# Antibody Fv variants against Serratia biofilm development protein YmgB/AriR

Target sequence: MIDYSLYGLDNKDVELYREQIYNLVGKSVVQVLSSSKPITKQNILAYLIKEVERQPEDYCQKLHRAAIEVIGVSGR

Starting Fv, numbered sequentially along each chain: VH: QVQLQESGPGLVKPSQTLSLTCSFSGFSLTDLLVGVGWIRQPSGKGLEWLAHILGTGVINYNPSLKSRLTISKDTSKNQVSLKITSVTAADTAVYFCAHMTFLPSRERYWGQGTLVTVSS VL: DIQMTQSTSSLSASVGDRVTITCRASQSVSNRLNWYQQKPGKAVKLLIYYASTLQSGVPSRFSGSGSGTDYTLTISSLQQEDFATYFCQQGRSYPWTFGQGTKLEIK

Predicted structure:
């Protein structure tokens, strides 16, 4: 179970974050495909890691960090 | 248990390329959110972050030094290397490599450091 | 670049004292702030990450607090082994930058 408080997100609002995280993951898949790269855990994480540094708002950075955690622990 | 060891030339002449190797055990860069970073400390001075490379292959460099830095990894050998071109006396420092994690970002375990002196 | 300032470069204290070390960022680092301990001849040790989270194996007398631009490291009851130099570091924006350090010396 992911502790969203490590990313500055309130664990009471998990339903809201899940929808937004899924949207970020979906965007990452489109971006990886647009770059002619295979859809792999490595390529999705590399995209999200670079994208988090481009986010101007702290809430968006927190969501990107949570999305990276979701993908980073998945498949293990 | 995590261990890191820096190796380097000790003494480098100005204008040459400084090459450093970090050999590590207790973790692997097959873990995509783990990385190895390089930090240096000139004598009696503070710490300066230089670069890191993650298991994903993502690299970040200190922008003030980016034109002179190259970091690379060899995942199967558990090694990360750093090169600094065109060195001057200002590059004299103790060089550390460190196990880092991206989430949350931190240098969890550090090597003991290796002194590099740039002298004509 | 985000500049990290530790206003005190050297601090004298006695065993048993409560010690507070401060760190100020030139802009908000959103709790992406770490504390390290450095002793001569030893590897640097991570104490606190994400402003207030204690690294595994670090004694509970160490704590971190703060937010935004202002952060503190507190040692609640100073021990002999705590005499060292302490650095803060931000991990919010590249380059990751360190404070200049605070040397904690025996009185």
């Amino acid at each position: 179970m992911i502790d969203y408080s490590l990313y500055g997100l309130d664990n009471k609002d998990v339903e809201l974050y899940r929808e937004q995280i899924y949207n970020l993951v979906g965007k990452s898949v489109v971006q990886v495909l647009s770059s002619s790269k295979p859809i792999t855990k490595q390529n999705i994480l590399a995209y999200l890691i670079k994208e988090v540094e481009r986010q101007p708002e702290d809430y968006c950075q927190k969501l990107h960090r949570a999305a990276i955690e979701v993908i980073g622990v998945s498949g293990r | 248990q995590v261990q890191l060891q820096e190796s380097g030339p000790g003494l480098v002449k100005p204008s040459q390329t400084l090459s450093l190797t970090c050999s590590f055990s207790g973790f692997s860069l097959t873990d995509l959110l783990v990385g190895v970073g390089w930090i240096r400390q000139p004598s009696g001075k503070g710490l300066e972050w230089l670069a890191h490379i993650l298991g994903t292959g993502v690299i970040n460099y200190n922008p003030s030094l980016k034109s002179r830095l190259t970091i690379s990894k060899d995942t199967s050998k558990n090694q990360v290397s750093l090169k600094i071109t065109s060195v001057t006396a200002a590059d004299t420092a103790v060089y550390f490599c460190a196990h880092m994690t991206f989430l949350p970002s931190r240098e969890r375990y550090w090597g003991q450091g290796t002194l590099v002196t740039v002298s004509s | 670049d985000i500049q990290m300032t530790q206003s005190t470069s050297s601090l004298s204290a006695s065993v048993g004292d409560r010690v507070t070390i401060t760190c100020r960022a030139s802009q908000s680092v959103s709790n992406r702030l770490n504390w390290y301990q450095q002793k001569p001849g030893k590897a640097v040790k991570l104490l606190i990450y994400y402003a207030s989270t204690l690294q595994s194996g670090v004694p509970s007398r160490f704590s971190g607090s703060g937010s935004g631009t202002d952060y503190t490291l507190t040692i609640s009851s100073l021990q002999q082994e705590d005499f060292a130099t302490y650095f803060c570091q931000q991990g919010r924006s590249y380059p990751w930058t360190f404070g200049q350090g605070t040397k904690l010396e025996i009185k």

All structures and binding effects described here come from computation, not from measurement.

## Heavy-chain and light-chain contact loops

Step 1 changes heavy-chain valine 58 to tyrosine and leucine 103 to lysine, and is far inferior to the start by the score. Originally, Val58 rests against target Ala46 and Lys50, and Leu103 against target Tyr7, Arg65, Ile68 and Glu69. The variant cannot be placed reliably. Crowding by the ring or partial burial of the new charge could be responsible.

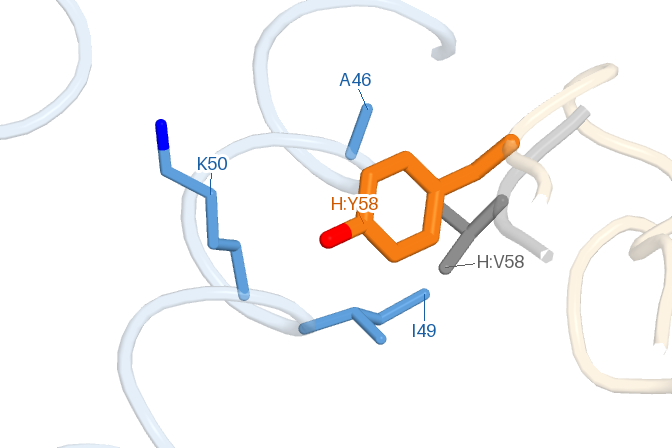
Heavy-chain valine 58 to tyrosine, with the old side chain gray, the new one orange, and target Ala46, Ile49 and Lys50 blue. Here and below, any dashes link polar atoms that lie close in one sampled model; the text follows the consensus of the predictions, so the two can differ.

Step 2, light-chain serine 30 to arginine with tyrosine 50 to phenylalanine, is predicted to diminish binding sharply. In the parent sequence, Ser30 hydrogen-bonds to target Asp58, while Tyr50 touches target Leu6 and bonds to the Gly8 backbone. No dependable pose emerges. Arginine may be too long for serine's place, although neither replacement is tested alone.

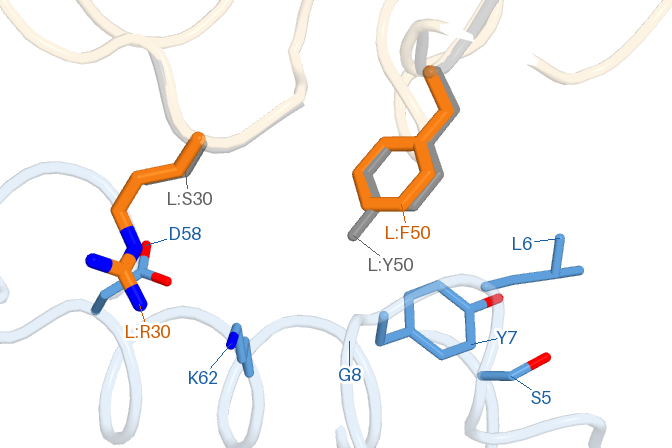
Light-chain serine 30 to arginine and tyrosine 50 to phenylalanine, overlaid on the parent pose, with target Ser5 to Gly8, Asp58 and Lys62.

Step 3 changes only heavy-chain valine 58 to serine, and the score rates it far inferior. Valine's contacts with target Ala46 and Lys50 give way to an uncertain pose. Together with step 1, this suggests that this helical surface prefers a compact, nonpolar partner.

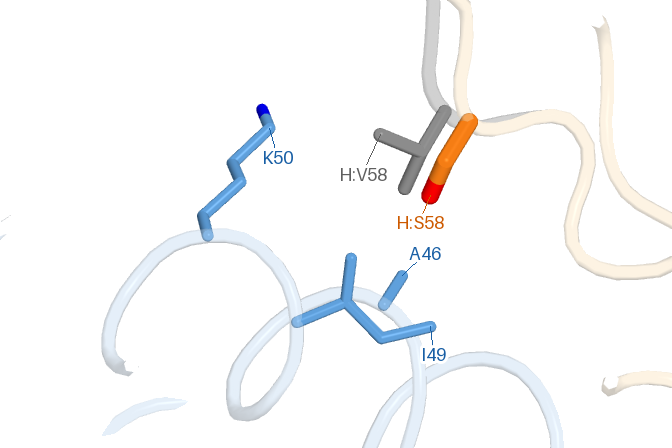
Heavy-chain valine 58 to serine, beside target Ala46, Ile49 and Lys50.

## CDR-L3 and CDR-H1

In step 4, light-chain serine 93 to arginine is predicted to boost binding. Serine only grazes target Glu53, whereas arginine hydrogen-bonds to the backbone of target Glu53 and Gln55. Its reach and positive charge plausibly suit the carbonyls at this helix end. Arg93 joins the parent sequence.

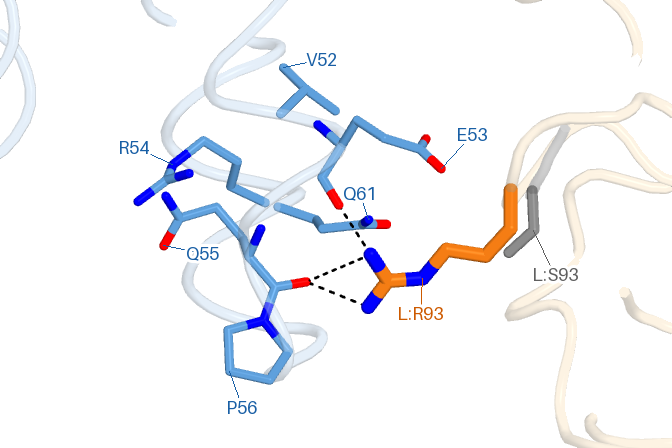
Light-chain serine 93 to arginine, with target Val52 to Pro56 and Gln61.

Step 5 pairs heavy-chain leucine 33 to isoleucine with light-chain arginine 93 to leucine, and greatly diminishes predicted binding. The parent's Leu33 lies against target Leu45 and Ile68, but the variant has no trustworthy pose. A leucine side chain cannot supply arginine's hydrogen bonds, and isoleucine's branching may fit poorly; their effects cannot be separated.

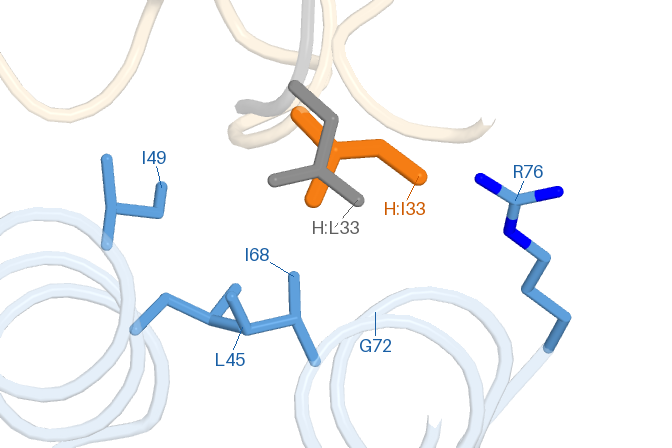
Heavy-chain leucine 33 to isoleucine, with target Leu45, Ile49, Ile68, Gly72 and Arg76.

## CDR-H2 and CDR-L2

Step 6 changes heavy-chain asparagine 60 to tyrosine and light-chain threonine 53 to tyrosine. It is superior by the score, and both replacements are kept. Neither old residue has a steady contact, whereas Tyr60 hydrogen-bonds to the target Ile49 backbone and Tyr53 leans on target Leu6. The larger side chains probably bridge gaps, though either could supply the gain. Elsewhere in the heavy chain, Leu33 gains target Gly72, Pro104 gains target Leu6 and Tyr7, and Leu103 loses target Arg65 and Ile68.

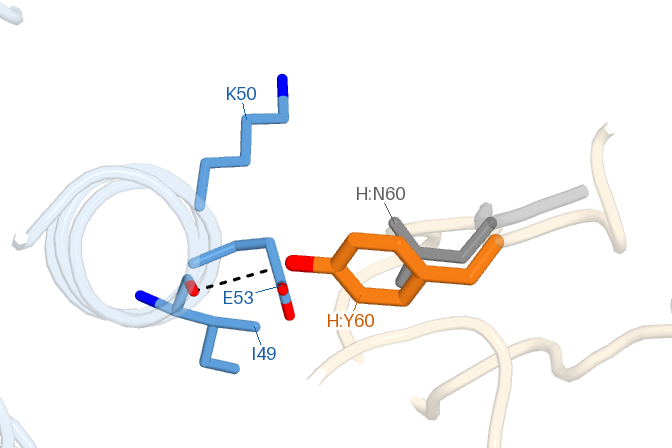
Heavy-chain asparagine 60 to tyrosine, near target Ile49, Lys50 and Glu53.

## CDR-H1, CDR-H3 and CDR-L3

Step 7, heavy-chain leucine 33 to tyrosine, is far inferior by the score. Leucine nestles among target Leu45, Ile68 and Gly72, while tyrosine merely brushes target Glu69, suggesting that the ring is too large for this hydrophobic site. Heavy-chain Leu54 and Pro104 also lose their packing, although heavy-chain Leu103 gains some.

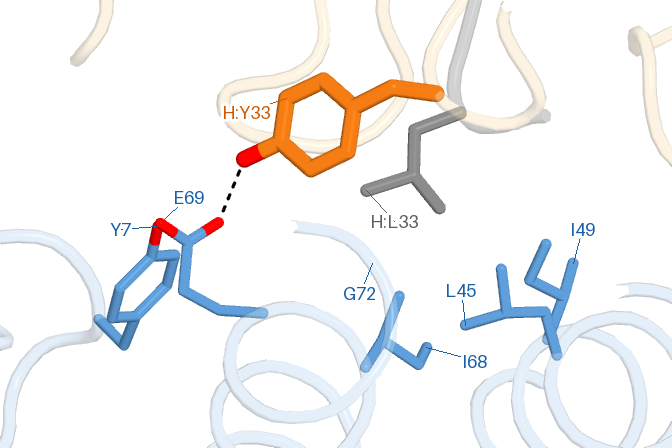
Heavy-chain leucine 33 to tyrosine, with target Tyr7, Leu45, Ile49, Ile68, Glu69 and Gly72.

Step 8 combines heavy-chain proline 104 to tyrosine with light-chain tyrosine 94 to arginine, and is predicted to diminish binding greatly. Tyr104 keeps proline's contact with target Leu6 but not Tyr7. Arg94 still lies against target Glu53 and adds a salt bridge, while light-chain Arg92 and Arg93 lose backbone hydrogen bonds. Proline's rigidity or the ring at position 94 may matter more than the added charge pair.

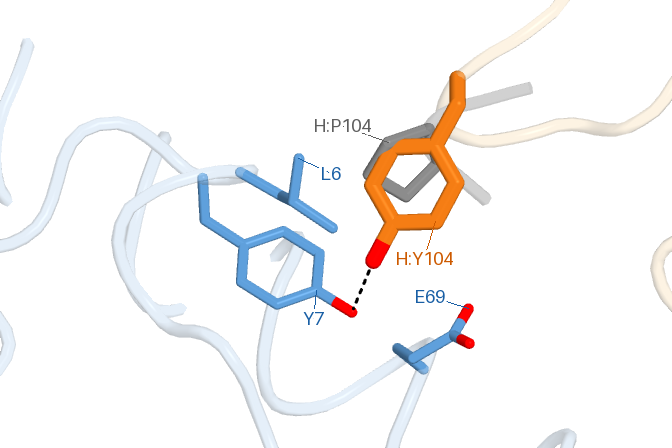
Heavy-chain proline 104 to tyrosine, beside target Leu6, Tyr7 and Glu69.

## CDR-L2 and CDR-L3

Step 9 returns light-chain tyrosine 53 to threonine and leaves the score about level. Contact with target Leu6 disappears at little apparent cost, which points to heavy-chain Tyr60 as the main contributor in step 6. The parent sequence retains light-chain Tyr53.

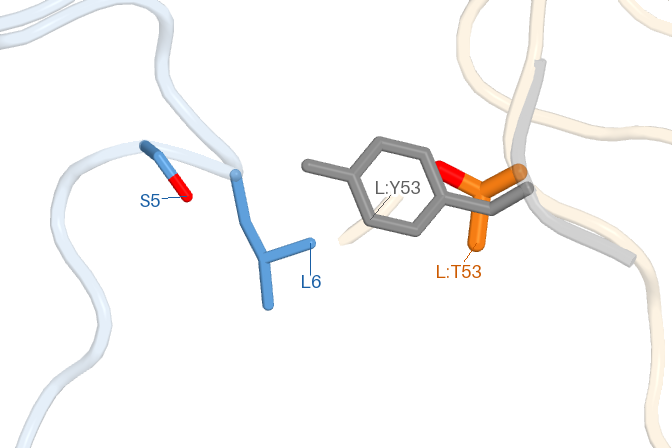
Light-chain tyrosine 53 to threonine, near target Ser5 and Leu6.

Step 10 changes light-chain tyrosine 50 to phenylalanine and glycine 91 to aspartate. The pair is predicted to boost binding and is carried forward. Phe50 keeps the packing against target Leu6 and Tyr7, and touches target Gly8 instead of hydrogen-bonding to it. Asp91, like glycine, only skims target Arg65, but might ease that residue's repulsion with light-chain Arg32. The contacts do not settle which replacement helps. Tolerance of Phe50 here makes light-chain Arg30 the likelier problem in step 2.

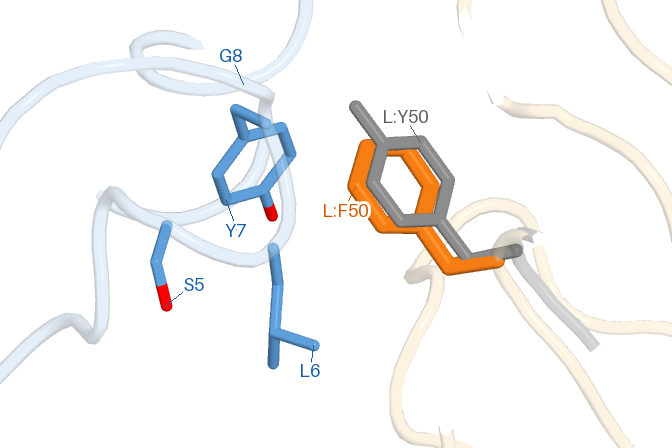
Light-chain tyrosine 50 to phenylalanine, with target Ser5, Leu6, Tyr7 and Gly8.

## CDR-H1, the light-chain framework and CDR-H2

Step 11, heavy-chain aspartate 31 to tyrosine with light-chain tyrosine 49 to arginine, is inferior by the score. The salt bridge from Asp31 to target Arg76 becomes a glancing contact, and position 49 loses its faint touch on target Leu6. The missing charge pair seems the likelier cause.

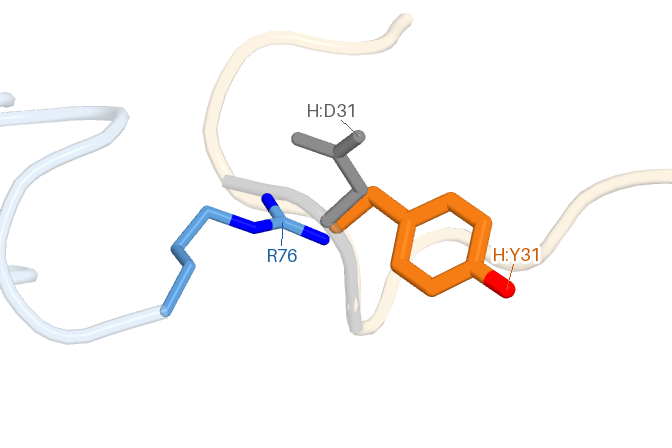
Heavy-chain aspartate 31 to tyrosine, near target Arg76.

Step 12 changes heavy-chain leucine 54 to tyrosine and threonine 56 to histidine, and predicted binding is strongly diminished. Tyr54 loses leucine's hold on target Ile49. His56 keeps the backbone hydrogen bond to target Gln42 but moves its packing from target Ala46 to Ile49. One or both rings may be too bulky to sit against this helix as the smaller residues do.

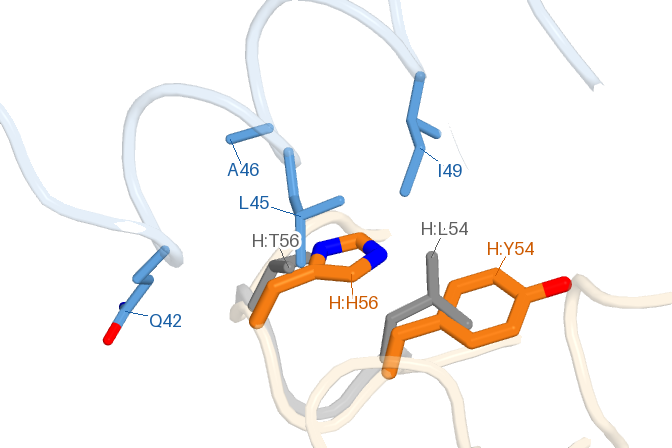
Heavy-chain leucine 54 to tyrosine and threonine 56 to histidine, with target Gln42, Leu45, Ala46 and Ile49.

## Light-chain aromatic positions

In step 13, light-chain phenylalanine 50 to tyrosine and tyrosine 94 to histidine leave predicted binding essentially unchanged, so the parent sequence stands. Tyr50 trades some packing for its earlier bond to target Gly8, and His94 adds a hydrogen bond to the existing contacts with target Glu53. Light-chain Arg92 and Arg93 lose the same bonds as in step 8, so those bonds alone probably explain neither that decline nor the gain in step 4.

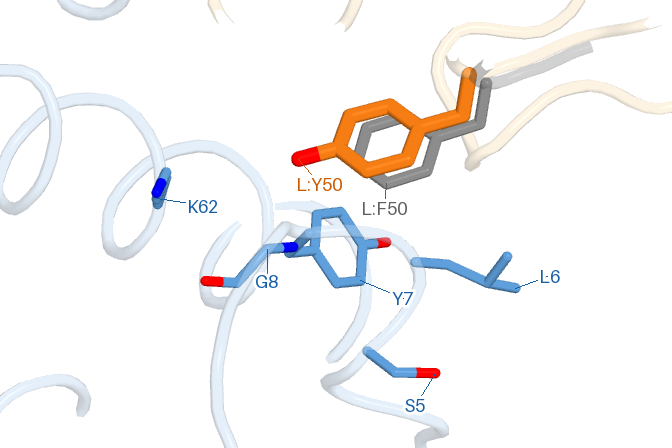
Light-chain phenylalanine 50 to tyrosine, with target Ser5 to Gly8 and Lys62.

Step 14 changes light-chain tyrosine 49 to histidine and tyrosine 53 to phenylalanine. It is comparable by the score and is not adopted. His49 loses a marginal contact with target Leu6, while Phe53 stays against that leucine but gives up a hydrogen bond to target Ser5. Both lost contacts appear dispensable.

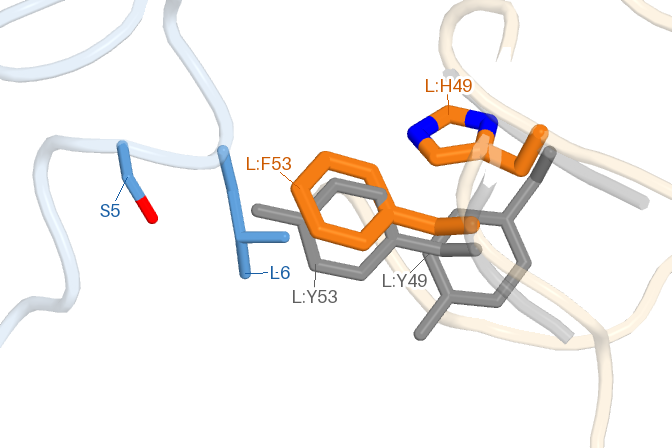
Light-chain tyrosine 49 to histidine and tyrosine 53 to phenylalanine, beside target Ser5 and Leu6.

## CDR-H1 and the target's C-terminus

Step 15, heavy-chain aspartate 31 to leucine, is far inferior by the score. The salt bridge to target Arg76 vanishes, leucine finds no steady partner, and the pose shifts. Heavy-chain Pro104 loses target Leu6, and light-chain Arg92 loses its backbone bond to target Gln61. Alongside step 11, this suggests that the charge pair helps orient the Fv.

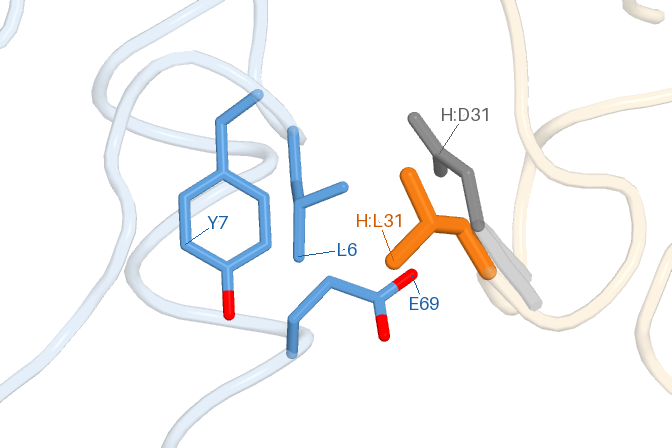
Heavy-chain aspartate 31 to leucine, with the parent Fv overlaid on the new pose and target Leu6, Tyr7 and Glu69 drawn.

## The interface as a whole

The best design is that of step 10, which is far superior to the start by the score and has a confidently modelled interface. It carries heavy-chain Tyr60 and light-chain Phe50, Tyr53, Asp91 and Arg93.

Its sequence: VH: QVQLQESGPGLVKPSQTLSLTCSFSGFSLTDLLVGVGWIRQPSGKGLEWLAHILGTGVIYYNPSLKSRLTISKDTSKNQVSLKITSVTAADTAVYFCAHMTFLPSRERYWGQGTLVTVSS VL: DIQMTQSTSSLSASVGDRVTITCRASQSVSNRLNWYQQKPGKAVKLLIYFASYLQSGVPSRFSGSGSGTDYTLTISSLQQEDFATYFCQQDRRYPWTFGQGTKLEIK

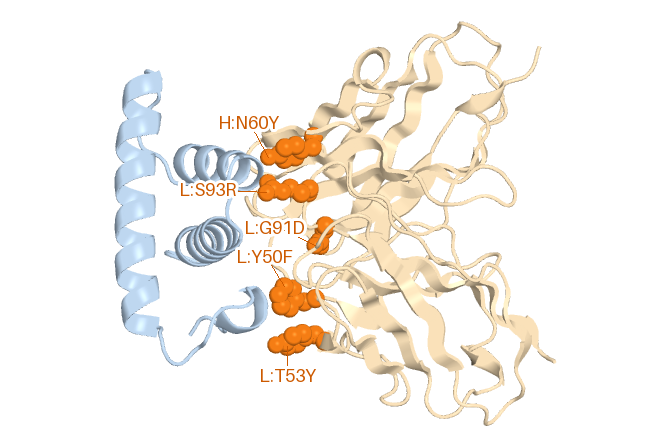
The whole final complex, with the target pale blue, the Fv pale orange and side chains that differ from the start as orange spheres.

The predictions favor modestly sized aliphatic side chains, namely heavy-chain Leu33, Leu54 and Val58, against the helical face formed by target Leu45, Ala46, Ile49 and Ile68. Heavy-chain Leu32 and Phe102 also cover this face but are never varied. Around it, they favor an acidic heavy-chain residue 31 opposite target Arg76, a tyrosine at heavy-chain 60, which in the best design lies against target Ile49 and Glu53, and an arginine at light-chain 93 near target Glu53 and Gln55. Heavy-chain Pro104 and an aromatic ring at light-chain 50 cover target Leu6 and Tyr7, while light-chain 53 is permissive.

The predictions disfavor tyrosine at heavy-chain 33, serine at heavy-chain 58 and loss of the charge at heavy-chain 31. With less certainty, because the replacements come in pairs, they also argue against large rings at heavy-chain 54, 56, 58 and 104, and against positive charges at heavy-chain 103 and light-chain 30 and 94.